The target is diphthamide biosynthesis protein 3.

Target sequence: MSYDDVEIEDMEWNEELQAYTYPCPCGDLFQITKDDLKLGEEIARCPSCSLYITVIYNIEDFSDHNRNNKPLQPSNPQSLTVA

Starting antibody Fv, numbered sequentially along each chain: VH: QVQLQQPGAELVKPGASVKLSCKASGYTSTDHYLHWVKQRPGRGLEWIGRIYPGIGITKYNEKFKSKATLTVDKPSSTAYMQLSSLTSEDSAVYYCARLNGGPHGDGSYWGQGTTVTVSS VL: QAVVTQESALTTSPGETVTLTCRSSTGAVTEDNMANWVQEKPDHLFTGLIGGTSYRSPGVPARFSGSLIGNKAALTITGAQTEDEAIYFCALLTKSGLVFGGGTKLTVL

Backbone model:
Amino acid sequence: MSYDDVEIEDMEWNEELQAYTYPCPCGDLFQITKDDLKLGEEIARCPSCSLYITVIYNIEDFSDHNRNNKPLQPSNPQSLTVA
Amino acid sequence: QVQLQQPGAELVKPGASVKLSCKASGYTSTDHYLHWVKQRPGRGLEWIGRIYPGIGITKYNEKFKSKATLTVDKPSSTAYMQLSSLTSEDSAVYYCARLNGGPHGDGSYWGQGTTVTVSS
Amino acid sequence: QAVVTQESALTTSPGETVTLTCRSSTGAVTEDNMANWVQEKPDHLFTGLIGGTSYRSPGVPARFSGSLIGNKAALTITGAQTEDEAIYFCALLTKSGLVFGGGTKLTVL
């Protein structure tokens, strides 16, 4: 079941997992890797239950033209929340 | 031992606002969702919304979006719910609750509730 | 909007097994609905019993169990006791958040 639609700036970067995370009501974390975001994946899944969230982000923030390995904020966070 | 501590009563005037507190102890409050629930006689329980104190993310019942605001003070492990523009319909008992489930959850716990009376 | 329905009242006797149910208007109750059960005793004493369909909270007596039966969440009390006389609420997780049922008044005679 889809739990929520989540803006990526509301997620936390986890260095050990190499993934953005968001708290699941089951007590685990929804996860989506940076590599999956680069491929246009939008679904962050919980490893412990069947819940998932839809991640709202600008795929261009994860293109090959962006060489920063740190978690990205959208290039214009206000435009993402308005759009 | 998990405890969610709420004041017992609030007496407030119509049109005013009130800020209800919920102090968590016996667990790491930043690691668990906290829910707020309204109870009126004969009307059962209504879910108001929830907050994850660790990062402050919220979700509200659509019915309560313009009525309730959920916040936290992480250093004191205290969550707050502000109710605005009070009317007689807001007279109720309000609970905070940790409603955990699943293999990583540590159980469900309820505060004792705060009775809000809106009186002219 | 999901409507969550419970039996209005049930009567049992000490030592009997009783099952309370929790139904959703939008379809079958599944593990994704993370059914939560809470007991209310006078005056406004709430005790969390079950979360995530079947996970018992610490300190809750083993006679309380949670499950899915057919298309409903279920709370089963195996060997009911007189102190189990209470109102029992379920809550189901939906896309819009949590929805509480109307509560079941359990009488133990």

All structures and binding effects here come from computation rather than measurement.

Q: What happens with VH R50F+Y52W+G102L?

A: This variant is expected to be a much weaker binder, so the starting design remains the parent. VH R50 hydrogen-bonds to target Y3 and forms a salt bridge with target D4, and phenylalanine can do neither. VH W52 keeps the contact with target P23 and adds G27, while VH L102 packs against target C26, S48 and C49. The lost polar bonds may outweigh this packing, but no replacement is tested alone.

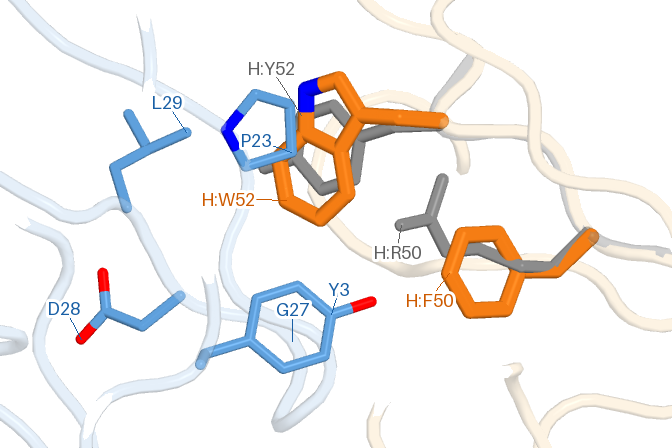
VH Y52W and R50F near target Y3, P23, G27, D28 and L29, with the old binder overlaid on the new pose, old side chains gray, new ones orange and target residues blue. Each close-up shows one of several predicted models, with close polar atoms joined by dashes; some don't hold up in repeat predictions, and the text doesn't count them.

Q: How does VH G105T fare?

A: It is computed to be favorable and becomes the parent. In CDR-H3, the glycine only grazes target C26, and the threonine lightly brushes P25, C26 and G27. Such faint contacts hardly explain the gain, though a β-branched residue may steady the loop.

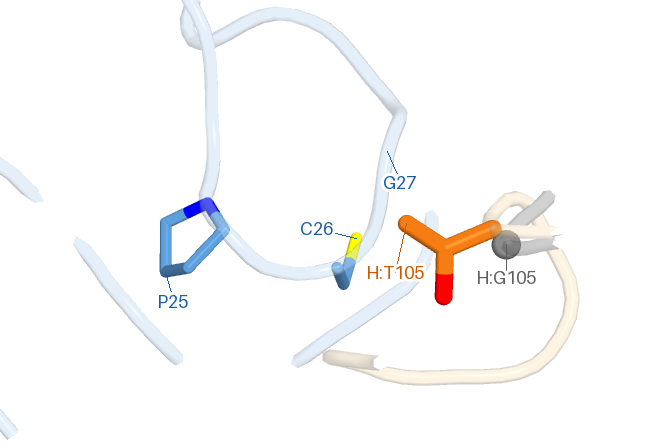
VH G105T beside target P25, C26 and G27.

Q: What about VH G101A + VL L93M?

A: The pair is predicted to be harmful and is dropped. VH A101 rests on target P25, which the glycine scarcely reaches. However, VL M93 holds only target Y3, where leucine also covers M1. VL D32 stops packing against target M1 and L51, and VH I57 leaves target D10. A looser hold on the target's N-terminus may be the cost.

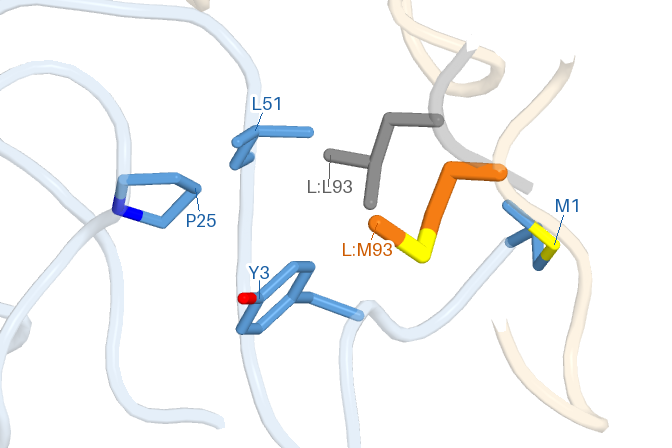
VL L93M with target M1, Y3, P25 and L51.

Q: What follows from VH K59R+G101I + VL T94D?

A: The combination is predicted to be neutral, and the parent stays. Like lysine, VH R59 pairs with target D4. VH I101 packs on target C26, while VL position 94 remains peripheral. VH G102 gains a backbone hydrogen bond to target C26, but VH R50 loses its salt bridge to target D4, so gains and losses may cancel.

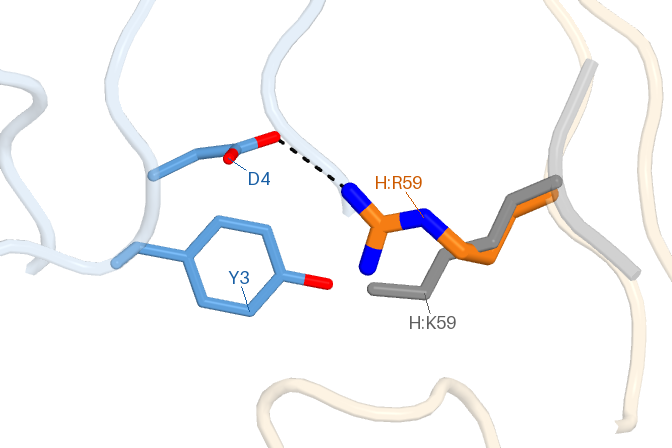
VH K59R near target Y3 and D4, with the old binder overlaid on the new pose.

Q: And VH H32Y?

A: It is predicted to be harmless but no improvement, and is not kept. Neither ring makes lasting contact with the target from this CDR-H1 position. A salt bridge appears elsewhere, between VL K95 and target D5, without evident benefit.

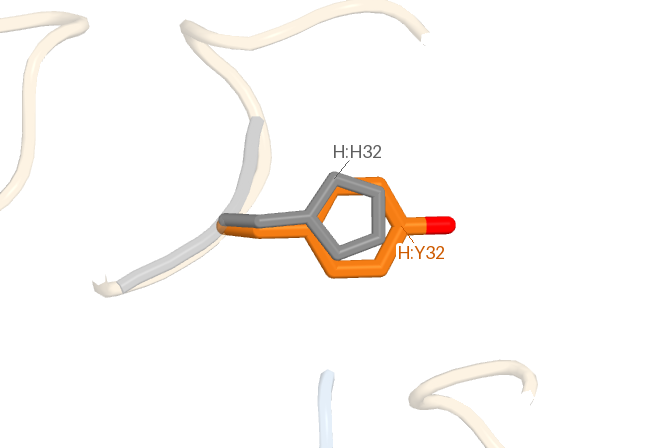
VH H32Y, with no target residue close enough to be drawn.

Q: What does VH G101Y+H104K + VL Y55D do?

A: This variant is expected to be a stronger binder, and all three replacements carry forward. VH Y101 packs on target P25, a natural partner for an aromatic ring. VH K104 gives up the histidine's hydrogen bonds to target C26 and S48, stays against G27 and forms a salt bridge with D28. VL position 55 has no steady target contact before or after. The ring packing and charge pair are plausible contributors, though their shares cannot be separated.

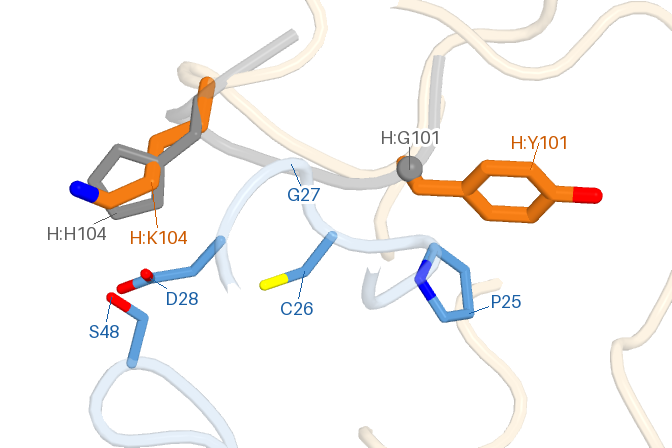
VH H104K and G101Y with target P25, C26, G27, D28 and S48.

Q: How does VH I55L compare with this parent?

A: It is predicted to be neutral, so isoleucine stays. In CDR-H2, isoleucine touches target E12 and P23, while leucine keeps only P23. The E12 contact seems to matter little.

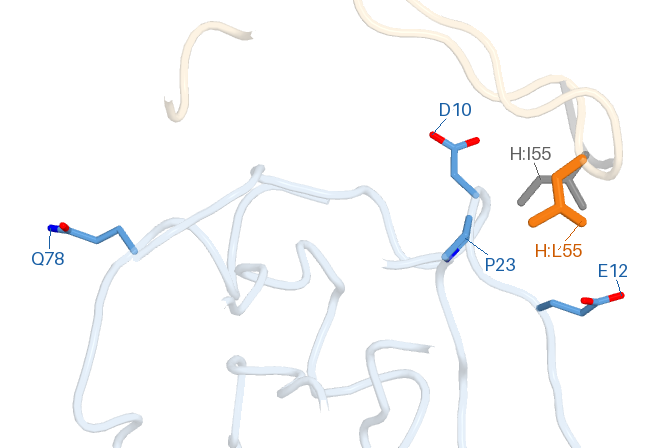
VH I55L near target D10, E12, P23 and Q78.

Q: What comes of VH T105R + VL L93P?

A: Together they are computed to be strongly unfavorable and are discarded. VH R105 retains the threonine's packing on target C26 and adds a hydrogen bond to the P25 backbone. VL P93, however, gives up the leucine's packing on target Y3 and P25, and VH K59 loses its hydrogen bond to the target Y3 backbone. Proline may leave a gap or distort CDR-L3, although the long arginine could also be responsible.

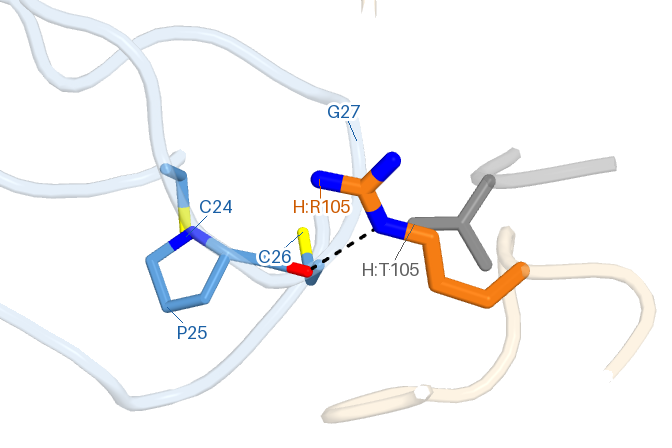
VH T105R beside target C24, P25, C26 and G27.

Q: What about VH Y52L+K59S + VL D32Y?

A: This set is predicted to be highly deleterious and is not adopted. In the parent, VH Y52 lies against target P23, VH K59 binds target Y3 and D4, and VL D32 hydrogen-bonds to target S50 and the M1 backbone. The variant has no reliably modelled binding position, so its contacts cannot be read. Altering these anchors together may remove too much support.

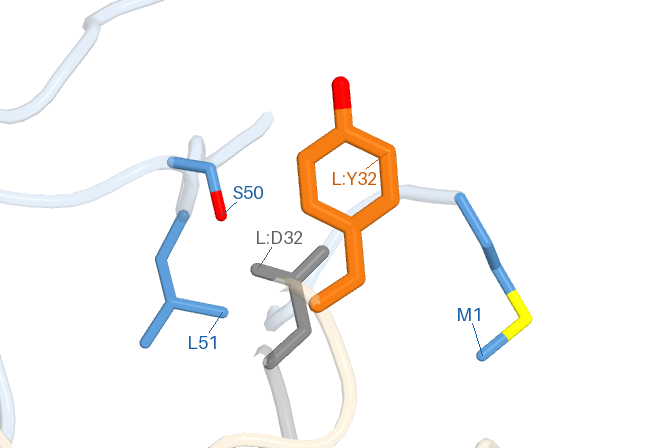
VL D32Y with target M1, S50 and L51.

Q: What is the effect of VH Y33T+K104H?

A: A much weaker binder is expected, and the parent is retained. VH Y33 packs on target P23 and P25 and hydrogen-bonds to the P23 backbone, whereas the short threonine makes no steady contact. VH H104 regains its hydrogen bond to target S48 but lacks the salt bridge to D28. Losing the ring is a likely cause, though the lost charge may contribute.

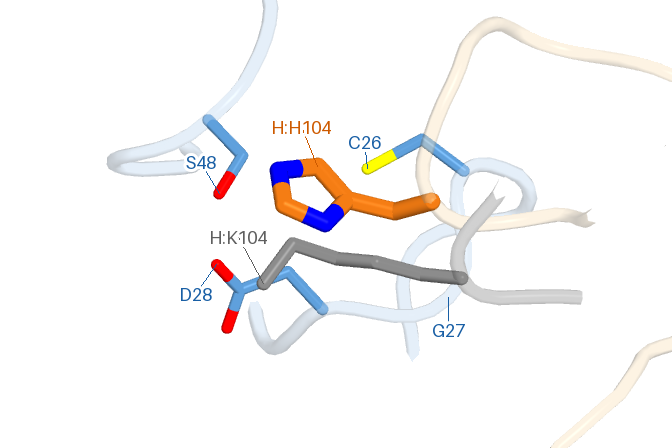
VH K104H near target C26, G27, D28 and S48.

Q: And VH Y33F+I57V?

A: This pair is predicted to be beneficial and forms the new parent. VH F33 cannot make the tyrosine's hydrogen bond, yet it packs along target P23, C24 and P25. VH V57 keeps target Y22 and trades P23 for D10, while VH R50 loses its salt bridge to target D4. Either replacement could supply the gain. Read alongside VH Y33T, this suggests that the ring matters more than its hydroxyl.

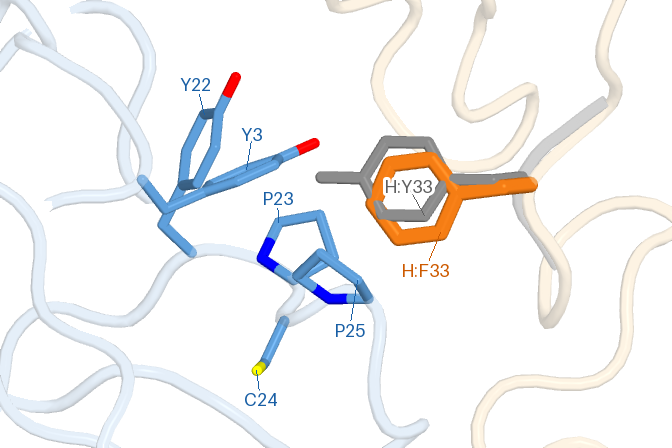
VH Y33F with target Y3, Y22, P23, C24 and P25.

Q: How does VH I55L fare in this new background?

A: It is again predicted to be neutral and is left out. This time both side chains pack against target E12 and P23, so the site appears to accept either branched shape.

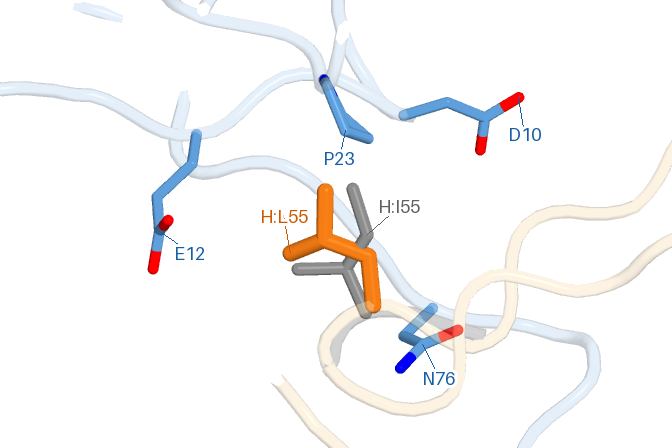
VH I55L near target D10, E12, P23 and N76, with the old binder overlaid on the new pose.

Q: What does VL M34V do?

A: It is computed to be very unfavorable, so methionine stays. From CDR-L1, methionine reaches target C49 and L51, but valine reaches only L51. VH F33 also loses target C24, and VL D32 loses target L51. Salt bridges from VH R50 and K59 to target D4 return without rescuing the variant, suggesting that this hydrophobic patch needs the longer side chain.

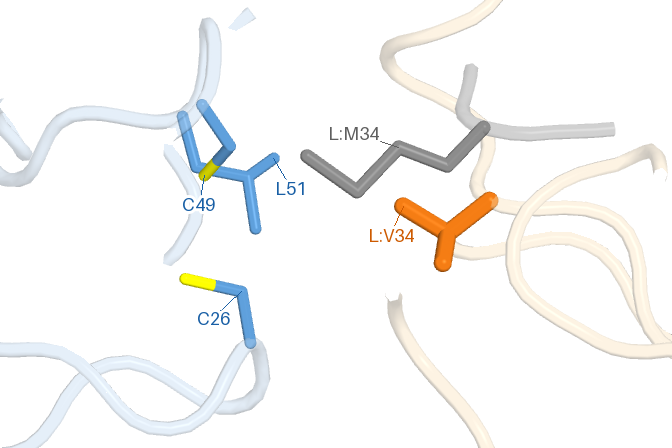
VL M34V beside target C26, C49 and L51.

Q: What happens with VH Y52D?

A: It is predicted to be severely harmful and is rejected. Aspartate still touches target P23, and VH T105 slips off target C26. These modest contact changes do not explain so large an effect. A small carboxylate is probably a poor substitute for a ring against proline, especially on an acidic target.

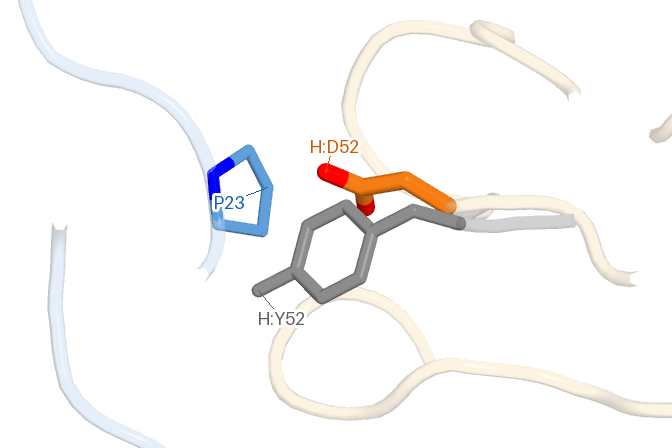
VH Y52D against target P23.

Q: What about VL K95R?

A: The replacement is predicted to be neutral and is not carried forward. In CDR-L3, lysine packs against target S2 and D4, whereas arginine hydrogen-bonds to S2. Both form a salt bridge with target D5, so either positive side chain seems to serve.

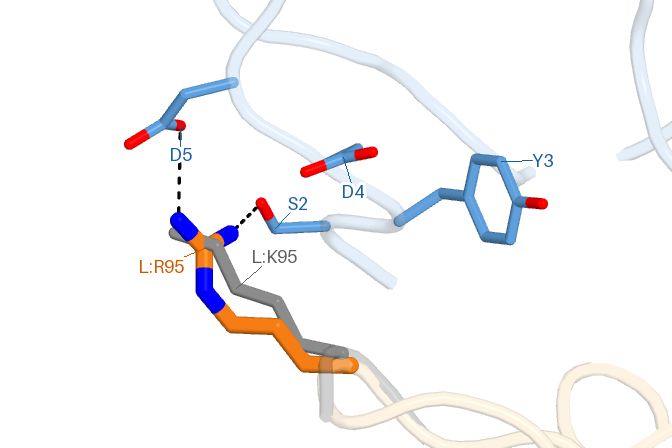
VL K95R with target S2, Y3, D4 and D5.

The best design carries VH Y33F+I57V+G101Y+H104K+G105T + VL Y55D. It is expected to be a much stronger binder than the start, and its interface is modelled with confidence.

Final sequence: VH: QVQLQQPGAELVKPGASVKLSCKASGYTSTDHFLHWVKQRPGRGLEWIGRIYPGIGVTKYNEKFKSKATLTVDKPSSTAYMQLSSLTSEDSAVYYCARLNYGPKTDGSYWGQGTTVTVSS VL: QAVVTQESALTTSPGETVTLTCRSSTGAVTEDNMANWVQEKPDHLFTGLIGGTSDRSPGVPARFSGSLIGNKAALTITGAQTEDEAIYFCALLTKSGLVFGGGTKLTVL

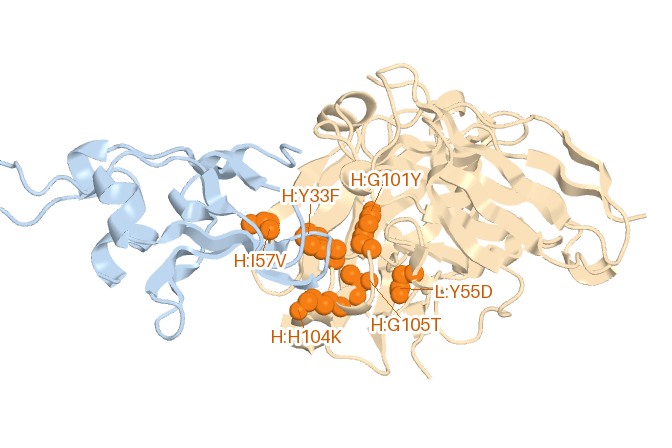
The whole final complex, with the target pale blue, the binder pale orange and side chains that differ from the start as orange spheres.

For this target, the predictions favor aromatic rings against its P23–P25 stretch: phenylalanine at VH 33 and tyrosines at VH 52 and 101. Branched aliphatic side chains at VH 55 and 57 cover target E12, P23, D10 and Y22. Threonine is preferred to glycine at VH 105, beside target C26. VL M34 supplies a long hydrophobic reach to target C49 and L51, and VL L93 packs against target Y3 and P25.

Around this core, they favor polar partners: VH R50 and K59 near target Y3 and D4, VH K104 near target D28, lysine or arginine at VL 95 for target D5, and VL D32 for target M1 and S50. Several of these preferences rest on combined replacements and are therefore less certain.

The clearest predicted penalties come from aspartate at VH 52 and valine at VL 34. Variants that remove the VH 33 ring, replace VL L93 or strip the polar anchors also fare poorly, and added contacts elsewhere do not compensate.